Shaping a minibinder against a thioredoxin family protein

The surface our binder covers is made of a pair of strands, the helix beside them and the tail of the chain, and it mixes nonpolar side chains with charged ones. It belongs to a thioredoxin family protein from Gammaproteobacteria, and our sequence may be just one domain of that protein. Every structure and binding effect here is a prediction, with no measurement behind it.

The target: MRIVEHLGQIEQTITEHRIVLLYVQAPNCGVCRVFLERVQGMEADFDDVQFIQANIADVPNIAGRFHVLTAPAVLVFLSGKEIYRGARYLKLDEIKEVLQDCQGV

The starting minibinder, 75 residues long: SNYKPVYPAGDKAIRRNIREIMKEIEKKLPKAPARIRKKYYKLRDLFENGKLSKAEKRLLRADLMEVLNEIEALQ

A model of the two together, with the target as the first chain:
């Protein structure tokens, strides 16, 4: 999963790719590693989705720009528009369904 | 905002959530500016009369949430 370290990289990715999953993590987040591994496990099943990850400690102003209050967070963008977010205890079946909806029809 | 987003799985749940958002908008619509009312009715017509894919329904939901947020900002 590609690591982004600048807000501009995130904005460019959202603009240039039809379907984007942004995984936002934080330092000292006990569950972030486990959920990251689970979200990364989806990547091979969704080859038309751009998966990117960012740590709020490494990306200035990401929490302010995307209104991320709790880590970990998953945001899904379709045609540049945020259509899903989940935080803290991520619901993997829910995320998978959203990505499938974006791919299909 | 007191409205808590629901990110449903499945077409039936998405349609129900869209109707919930439309209901919230319609409560506030009589006092909204004409441009917002026209924007809303276009989106409602698209939902009621369009043959939308699941992806298009999720985009429509996002557009409706923008309308609701805009109305709430005007109070």
């Amino acid at each position: 999963m590609r690591i982004v370290e600048h807000l501009g990289q995130i904005e460019q990715t959202i603009t240039e790719h039809r379907i984007v999953l942004l995984y936002v993590q934080a330092p000292n987040c006990g569950v972030c590693r486990v959920f990251l591994e689970r979200v990364q496990g989806m990547e091979a099943d969704f080859d038309d989705v751009q998966f990117i990850q960012a740590n709020i400690a490494d990306v200035p102003n990401i929490a302010g720009r995307f209104h991320v209050l709790t880590a970990p967070a998953v945001l899904v963008f379709l045609s540049g528009k945020e259509i899903y977010r989940g935080a803290r205890y991520l619901k993997l079946d829910e995320i998978k369904e959203v990505l499938q909806d974006c791919q299909g029809v | 905002s007191n409205y808590k987003p629901v990110y449903p799985a499945g077409d039936k749940a998405i349609r129900r959530n869209i109707r919930e958002i439309m209901k919230e908008i319609e409560k506030k619509l009589p006092k909204a500016p004409a441009r917002i009312r026209k924007k809303y009715y276009k989106l409602r017509d698209l939902f009621e009369n369009g043959k939308l894919s699941k992806a298009e329904k999720r985009l429509l939901r996002a557009d409706l949430m923008e309308v609701l947020n805009e109305i709430e900002a005007l109070q």

At the outset, a loop near the binder's N-terminus lays Tyr7 on the target's strand. The binder's third helix brings Arg58 to the target's Ile83, Val98 and Asp101, and Leu59, Ala62 and Asp63 to its Lys81. All mutations are in the binder, and each design is compared with the parent sequence, meaning the best one so far.

We begin with Ser53 to Trp, which ranks lower. The serine, in a loop, touches the target's terminal Val105 and hydrogen-bonds to its backbone. Tryptophan leaves no reliable binding pose, perhaps because its large ring cannot take the place of that small hydroxyl.

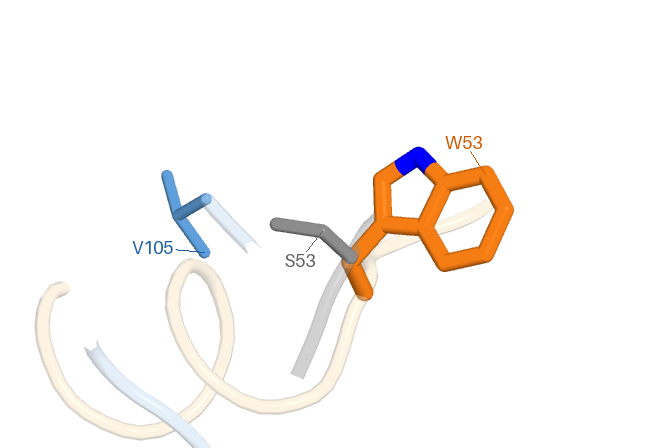
Ser53 to Trp beside target Val105, with the old side chain gray, the new one orange and target residues blue. These views use one predicted model apiece and draw its polar contacts as dashes; the discussion ignores those that don't recur across predictions.

With Leu59 to Lys, predicted affinity falls sharply. Leucine lies against the target's Leu78 and Lys81, whereas the variant cannot be placed with confidence. The mutation probably trades useful nonpolar packing for a positive charge next to another.

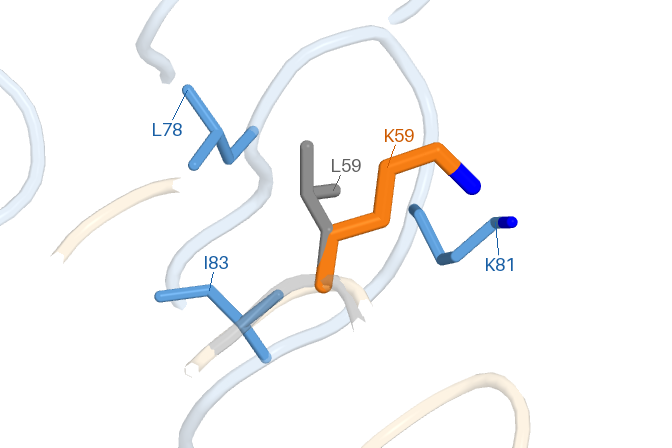
Leu59 to Lys, overlaid on the earlier pose, with target Leu78, Lys81 and Ile83.

Tyr7 to Trp is favored by the calculation. Tyrosine rests on the target's Ile83, Tyr84 and Arg85, and tryptophan keeps these while reaching Glu82. The broader ring likely covers more of the strand. This becomes the parent sequence.

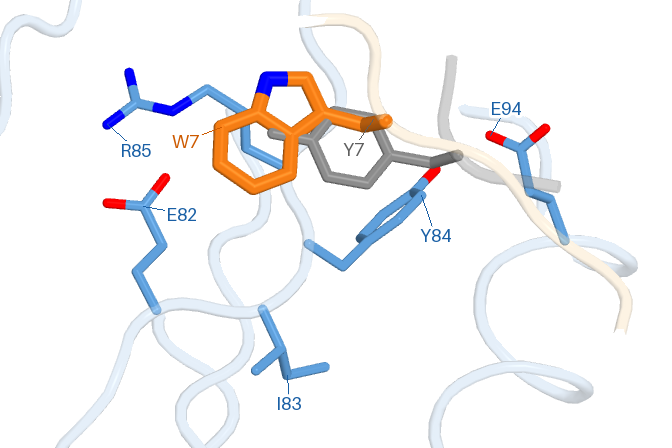
Tyr7 to Trp with target Glu82, Ile83, Tyr84, Arg85 and Glu94.

Next comes Arg58 to Ala, predicted to destabilize the complex severely. Arginine does double duty, packing against the target's Ile83 and Val98 while forming a salt bridge with Asp101. A methyl group offers neither the reach nor the charge, and no dependable pose emerges.

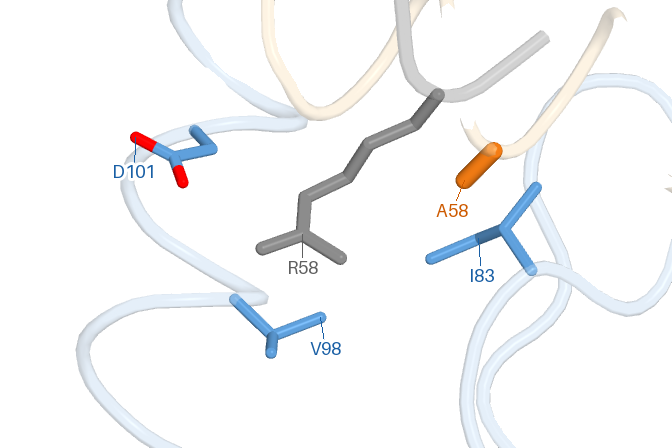
Arg58 to Ala with target Ile83, Val98 and Asp101.

Trp7 to Ala is inferior by the score. The ring's contacts from target Glu82 to Arg85 vanish, and the binder's Ala9 also leaves target Glu94. That suggests the ring helps hold the neighboring loop in place.

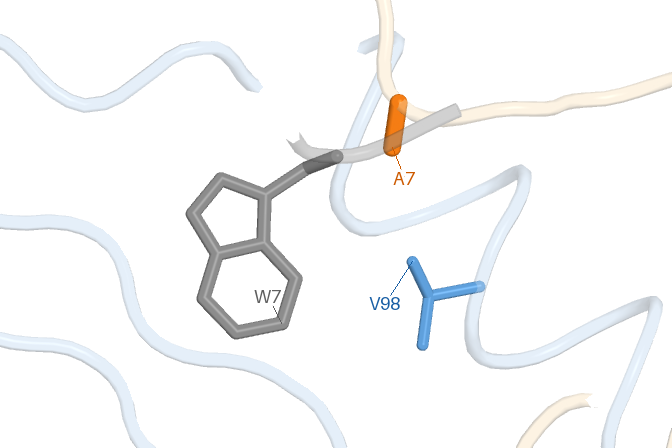
Trp7 to Ala, with the old binder overlaid on the new pose and target Val98 drawn.

The design with Arg58 to Asn ranks far lower, and its placement is uncertain. Asparagine is polar, but it is neutral and presumably too short to span the target's Ile83 and Asp101 as arginine does.

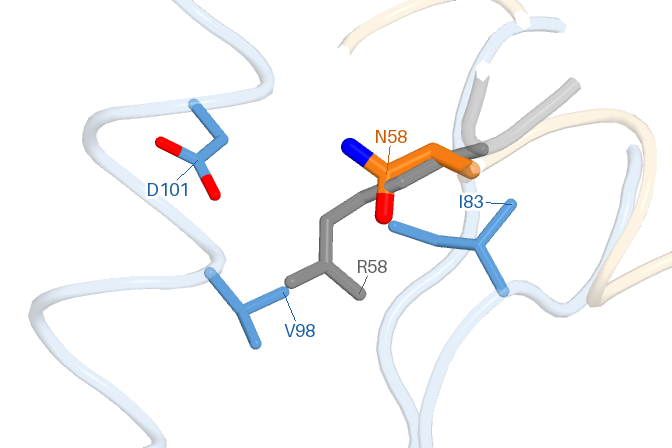
Arg58 to Asn with target Ile83, Val98 and Asp101.

For Ala62 to Lys, the calculation is strongly unfavorable. Alanine sits against the target's Lys81, and with lysine there the model finds no convincing pose. Crowding and repulsion between like charges are both plausible causes.

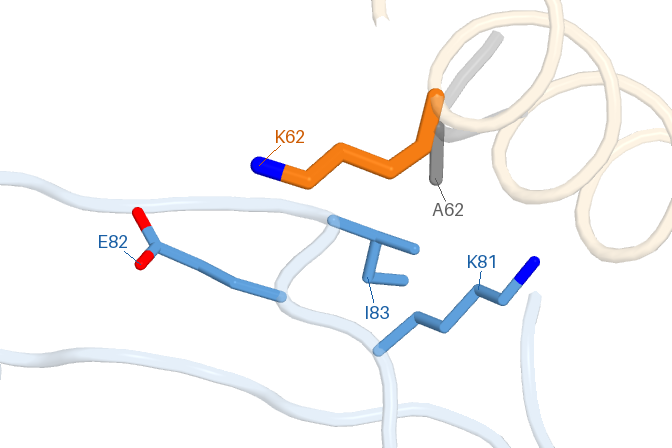
Ala62 to Lys with target Lys81, Glu82 and Ile83.

Leu59 to Glu makes predicted affinity fall steeply. An acid might seem a natural partner for the target's Lys81, yet the leucine's fit against that residue and Leu78 gives way to an uncertain pose. Since both charges fare badly, this site appears to need a nonpolar side chain.

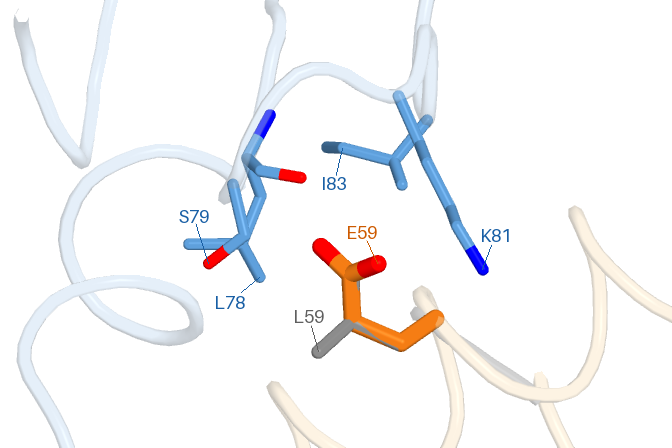
Leu59 to Glu, overlaid on the earlier pose, with target Leu78, Ser79, Lys81 and Ile83.

Back in the N-terminal loop, Ala9 to Ile ranks higher. Alanine touches only the target's Glu94, while isoleucine also reaches Tyr84 and Glu97, probably filling space between strand and helix. Elsewhere, the binder's Lys54 gains salt bridges to target Glu97 and Asp101, although its Arg58 slips off target Val98. We carry the isoleucine forward.

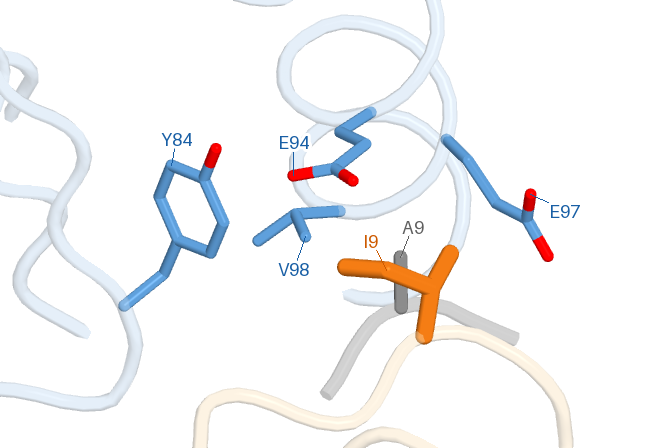
Ala9 to Ile with target Tyr84, Glu94, Glu97 and Val98.

Lys54 to Ala, on the third helix, is disfavored by the calculation. Alanine still touches the target's Asp101, but the salt bridges to it and to Glu97 are gone. The binder's Gly10 gains a backbone hydrogen bond to target Glu97, and its Ala55 shifts from target Val105 to Cys102. These adjustments apparently cannot replace a positive charge on an acidic helix.

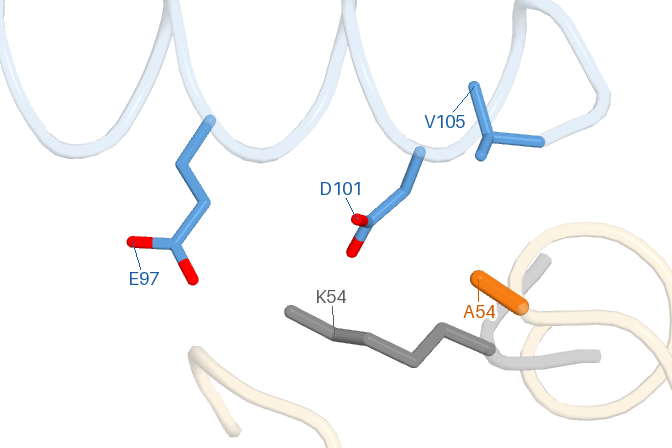
Lys54 to Ala with target Glu97, Asp101 and Val105.

Now take Ile9 to Leu, which is far inferior by the score. Leucine keeps the target's Glu94 and Glu97 but misses Tyr84. The binder's Trp7 also loses target Glu82, and its Lys54 loses the salt bridges, though the Gly10 hydrogen bond returns. These side chains are isomers, so shape is the likely difference: isoleucine branches right next to the backbone.

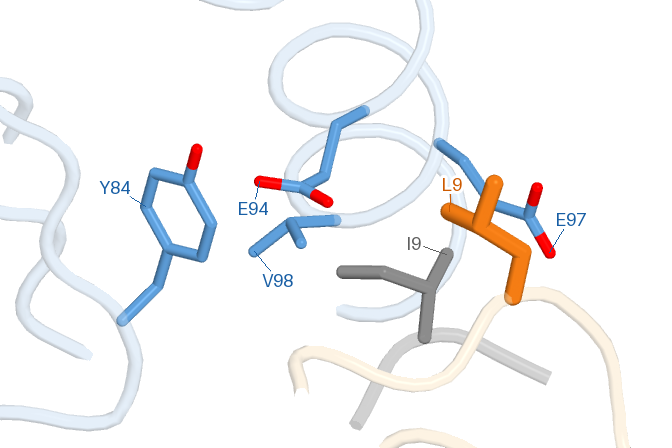
Ile9 to Leu with target Tyr84, Glu94, Glu97 and Val98.

Leu59 to Met ranks lower. Methionine retains the target's Leu78 and Lys81 and adds Ile83, so the contacts do not explain the result. Its greater flexibility may carry a cost.

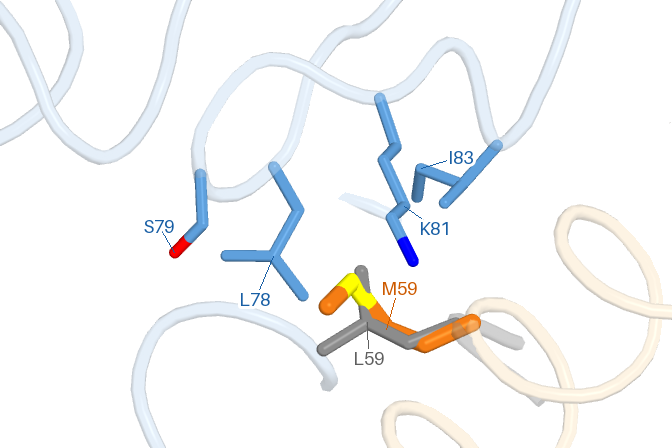
Leu59 to Met with target Leu78, Ser79, Lys81 and Ile83.

With Ile9 to Val, predicted affinity is about unchanged. Valine holds the target's Tyr84, Glu94 and Glu97 and also meets Val98. It branches where isoleucine does, which supports our reading about shape. The parent sequence keeps isoleucine.

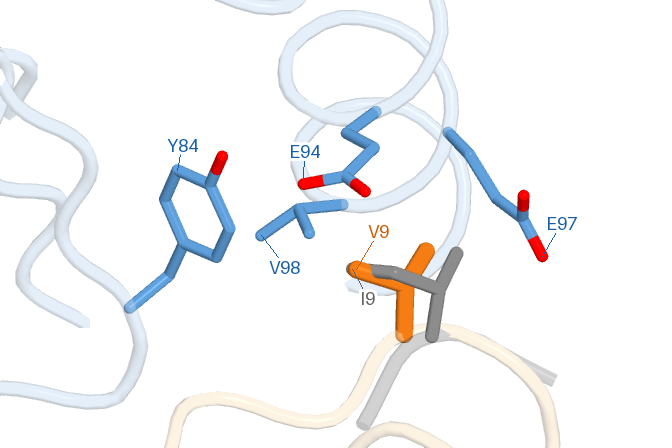
Ile9 to Val with target Tyr84, Glu94, Glu97 and Val98.

The next design combines Gly10 to Lys, Lys39 to Arg and Glu66 to Ala, and is predicted to stabilize the complex. Glycine only grazes the target's Glu97, whereas lysine lies against it and forms a salt bridge. Binder positions 39 and 66 have no lasting contact with the target before or after. The salt bridge is a tempting explanation, but no mutation is tested alone, so none can take the credit. All three enter the parent sequence.

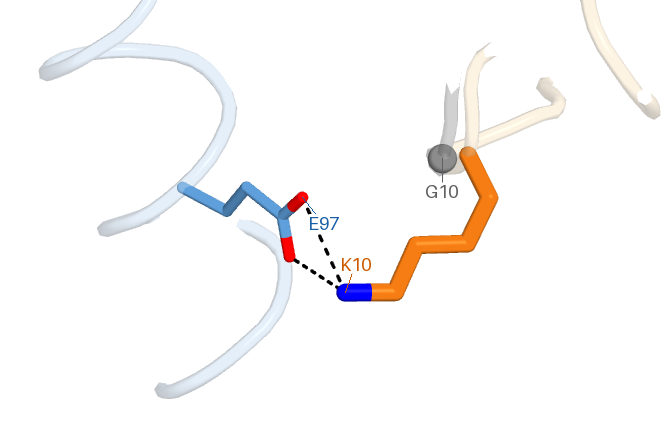
Gly10 to Lys with target Glu97.

Arg58 to Tyr is inferior by the score. Tyrosine still covers the target's Ile83, but offers Asp101 a hydrogen bond in place of a salt bridge. The binder's Ile9 reaches target Val98 and its Arg61 bonds to the backbone of target Ile83, while Trp7 and Lys10 give up packing on target Glu82 and Glu97, respectively. Bulk seems to preserve the pose here, with the charge contributing something more.

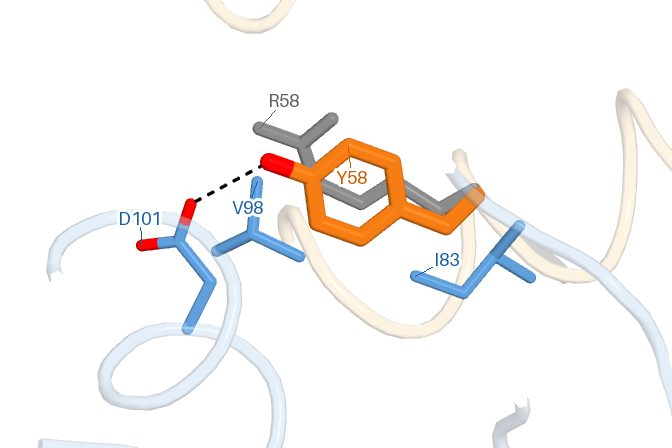
Arg58 to Tyr with target Ile83, Val98 and Asp101.

Ala62 to Asn is heavily disfavored by the calculation. Alanine's fit against the target's Lys81 is replaced by a pose we cannot trust. Asparagine is neutral, so repulsion cannot account for both results at this position, and lack of room is the simpler inference.

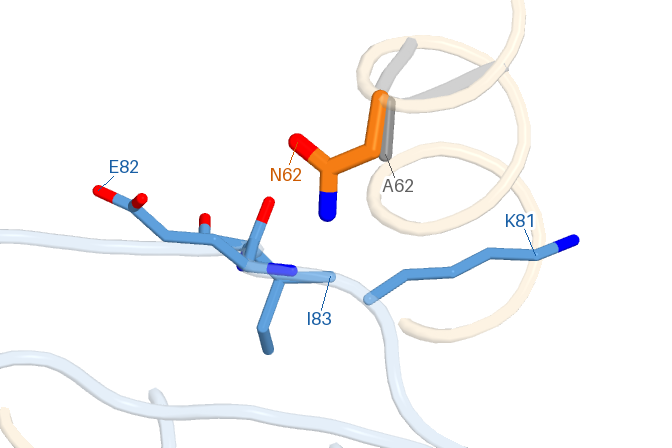
Ala62 to Asn, overlaid on the earlier pose, with target Lys81, Glu82 and Ile83.

Together, Ser53 to Ile, Leu59 to Tyr and Asp63 to Ser rank far lower, with no reliable pose. In the parent sequence, the serine merely brushes target Val105, the leucine meets target Leu78 and Lys81, and the aspartate forms a salt bridge with that lysine. Losing the acid or crowding in a ring could each hurt, but we cannot separate the effects.

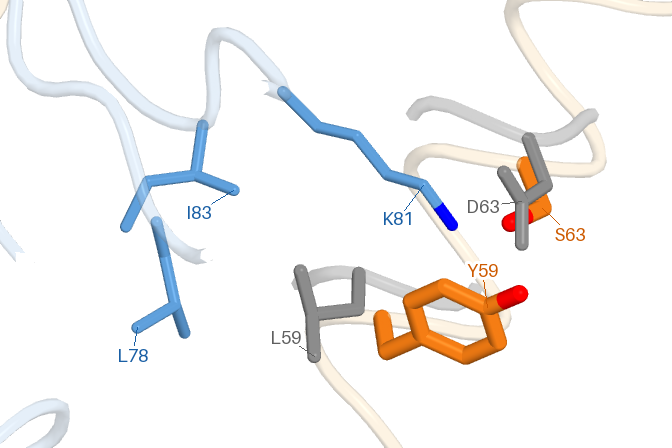
Leu59 to Tyr and Asp63 to Ser, overlaid on the earlier pose, with target Leu78, Lys81 and Ile83.

With Pro5 to Asn, predicted affinity rises. Neither residue makes steady contact with the target, so the interface offers no direct explanation. Removing proline may let the loop settle differently, though that is conjecture. We keep the asparagine.

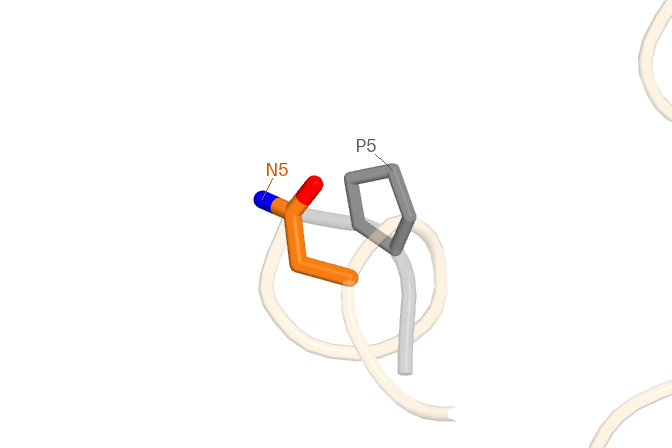
Pro5 to Asn, with no target residue near enough to draw.

That design is the best overall. It ranks far higher than the start, has a confidently predicted interface, and carries Pro5 to Asn, Tyr7 to Trp, Ala9 to Ile, Gly10 to Lys, Lys39 to Arg and Glu66 to Ala.

Its sequence: SNYKNVWPIKDKAIRRNIREIMKEIEKKLPKAPARIRKRYYKLRDLFENGKLSKAEKRLLRADLMAVLNEIEALQ

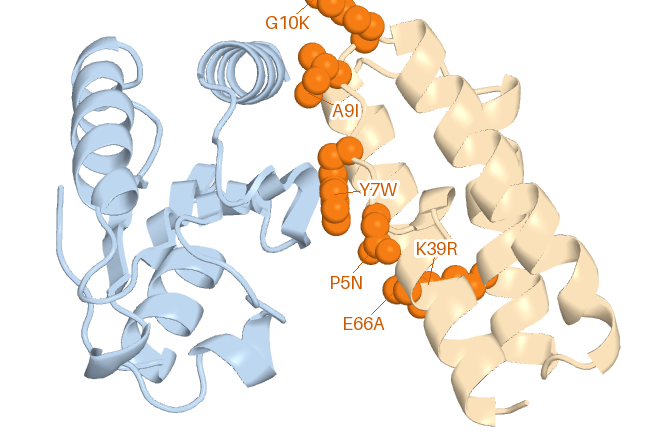
The final complex, with the target pale blue, the binder pale orange and side chains that differ from the start as orange spheres.

So what does this target want? In the binder's loop, the predictions favor a broad aromatic ring at position 7, lying over target Ile83, Tyr84 and Arg85. At position 9 they favor isoleucine or valine, against target Tyr84, Glu94 and Glu97. Toward the acidic helix they favor positive charge: Lys54 pairing with target Glu97 and Asp101, and Arg58 reaching across target Ile83 to Asp101. Lys10 fits that pattern, though its own contribution is untested. Around target Leu78 and Lys81, they favor leucine at binder position 59 and a small alanine at 62, with Asp63 supplying a salt bridge whose value is never isolated.

The calculations argue against leucine at binder position 9, tryptophan at 53, alanine at 7, 54 or 58, and loss of the charge at 58. They are especially hard on a charge at 59 or a larger polar residue at 62, where the nonpolar fit against the target's Lys81 seems to leave little latitude.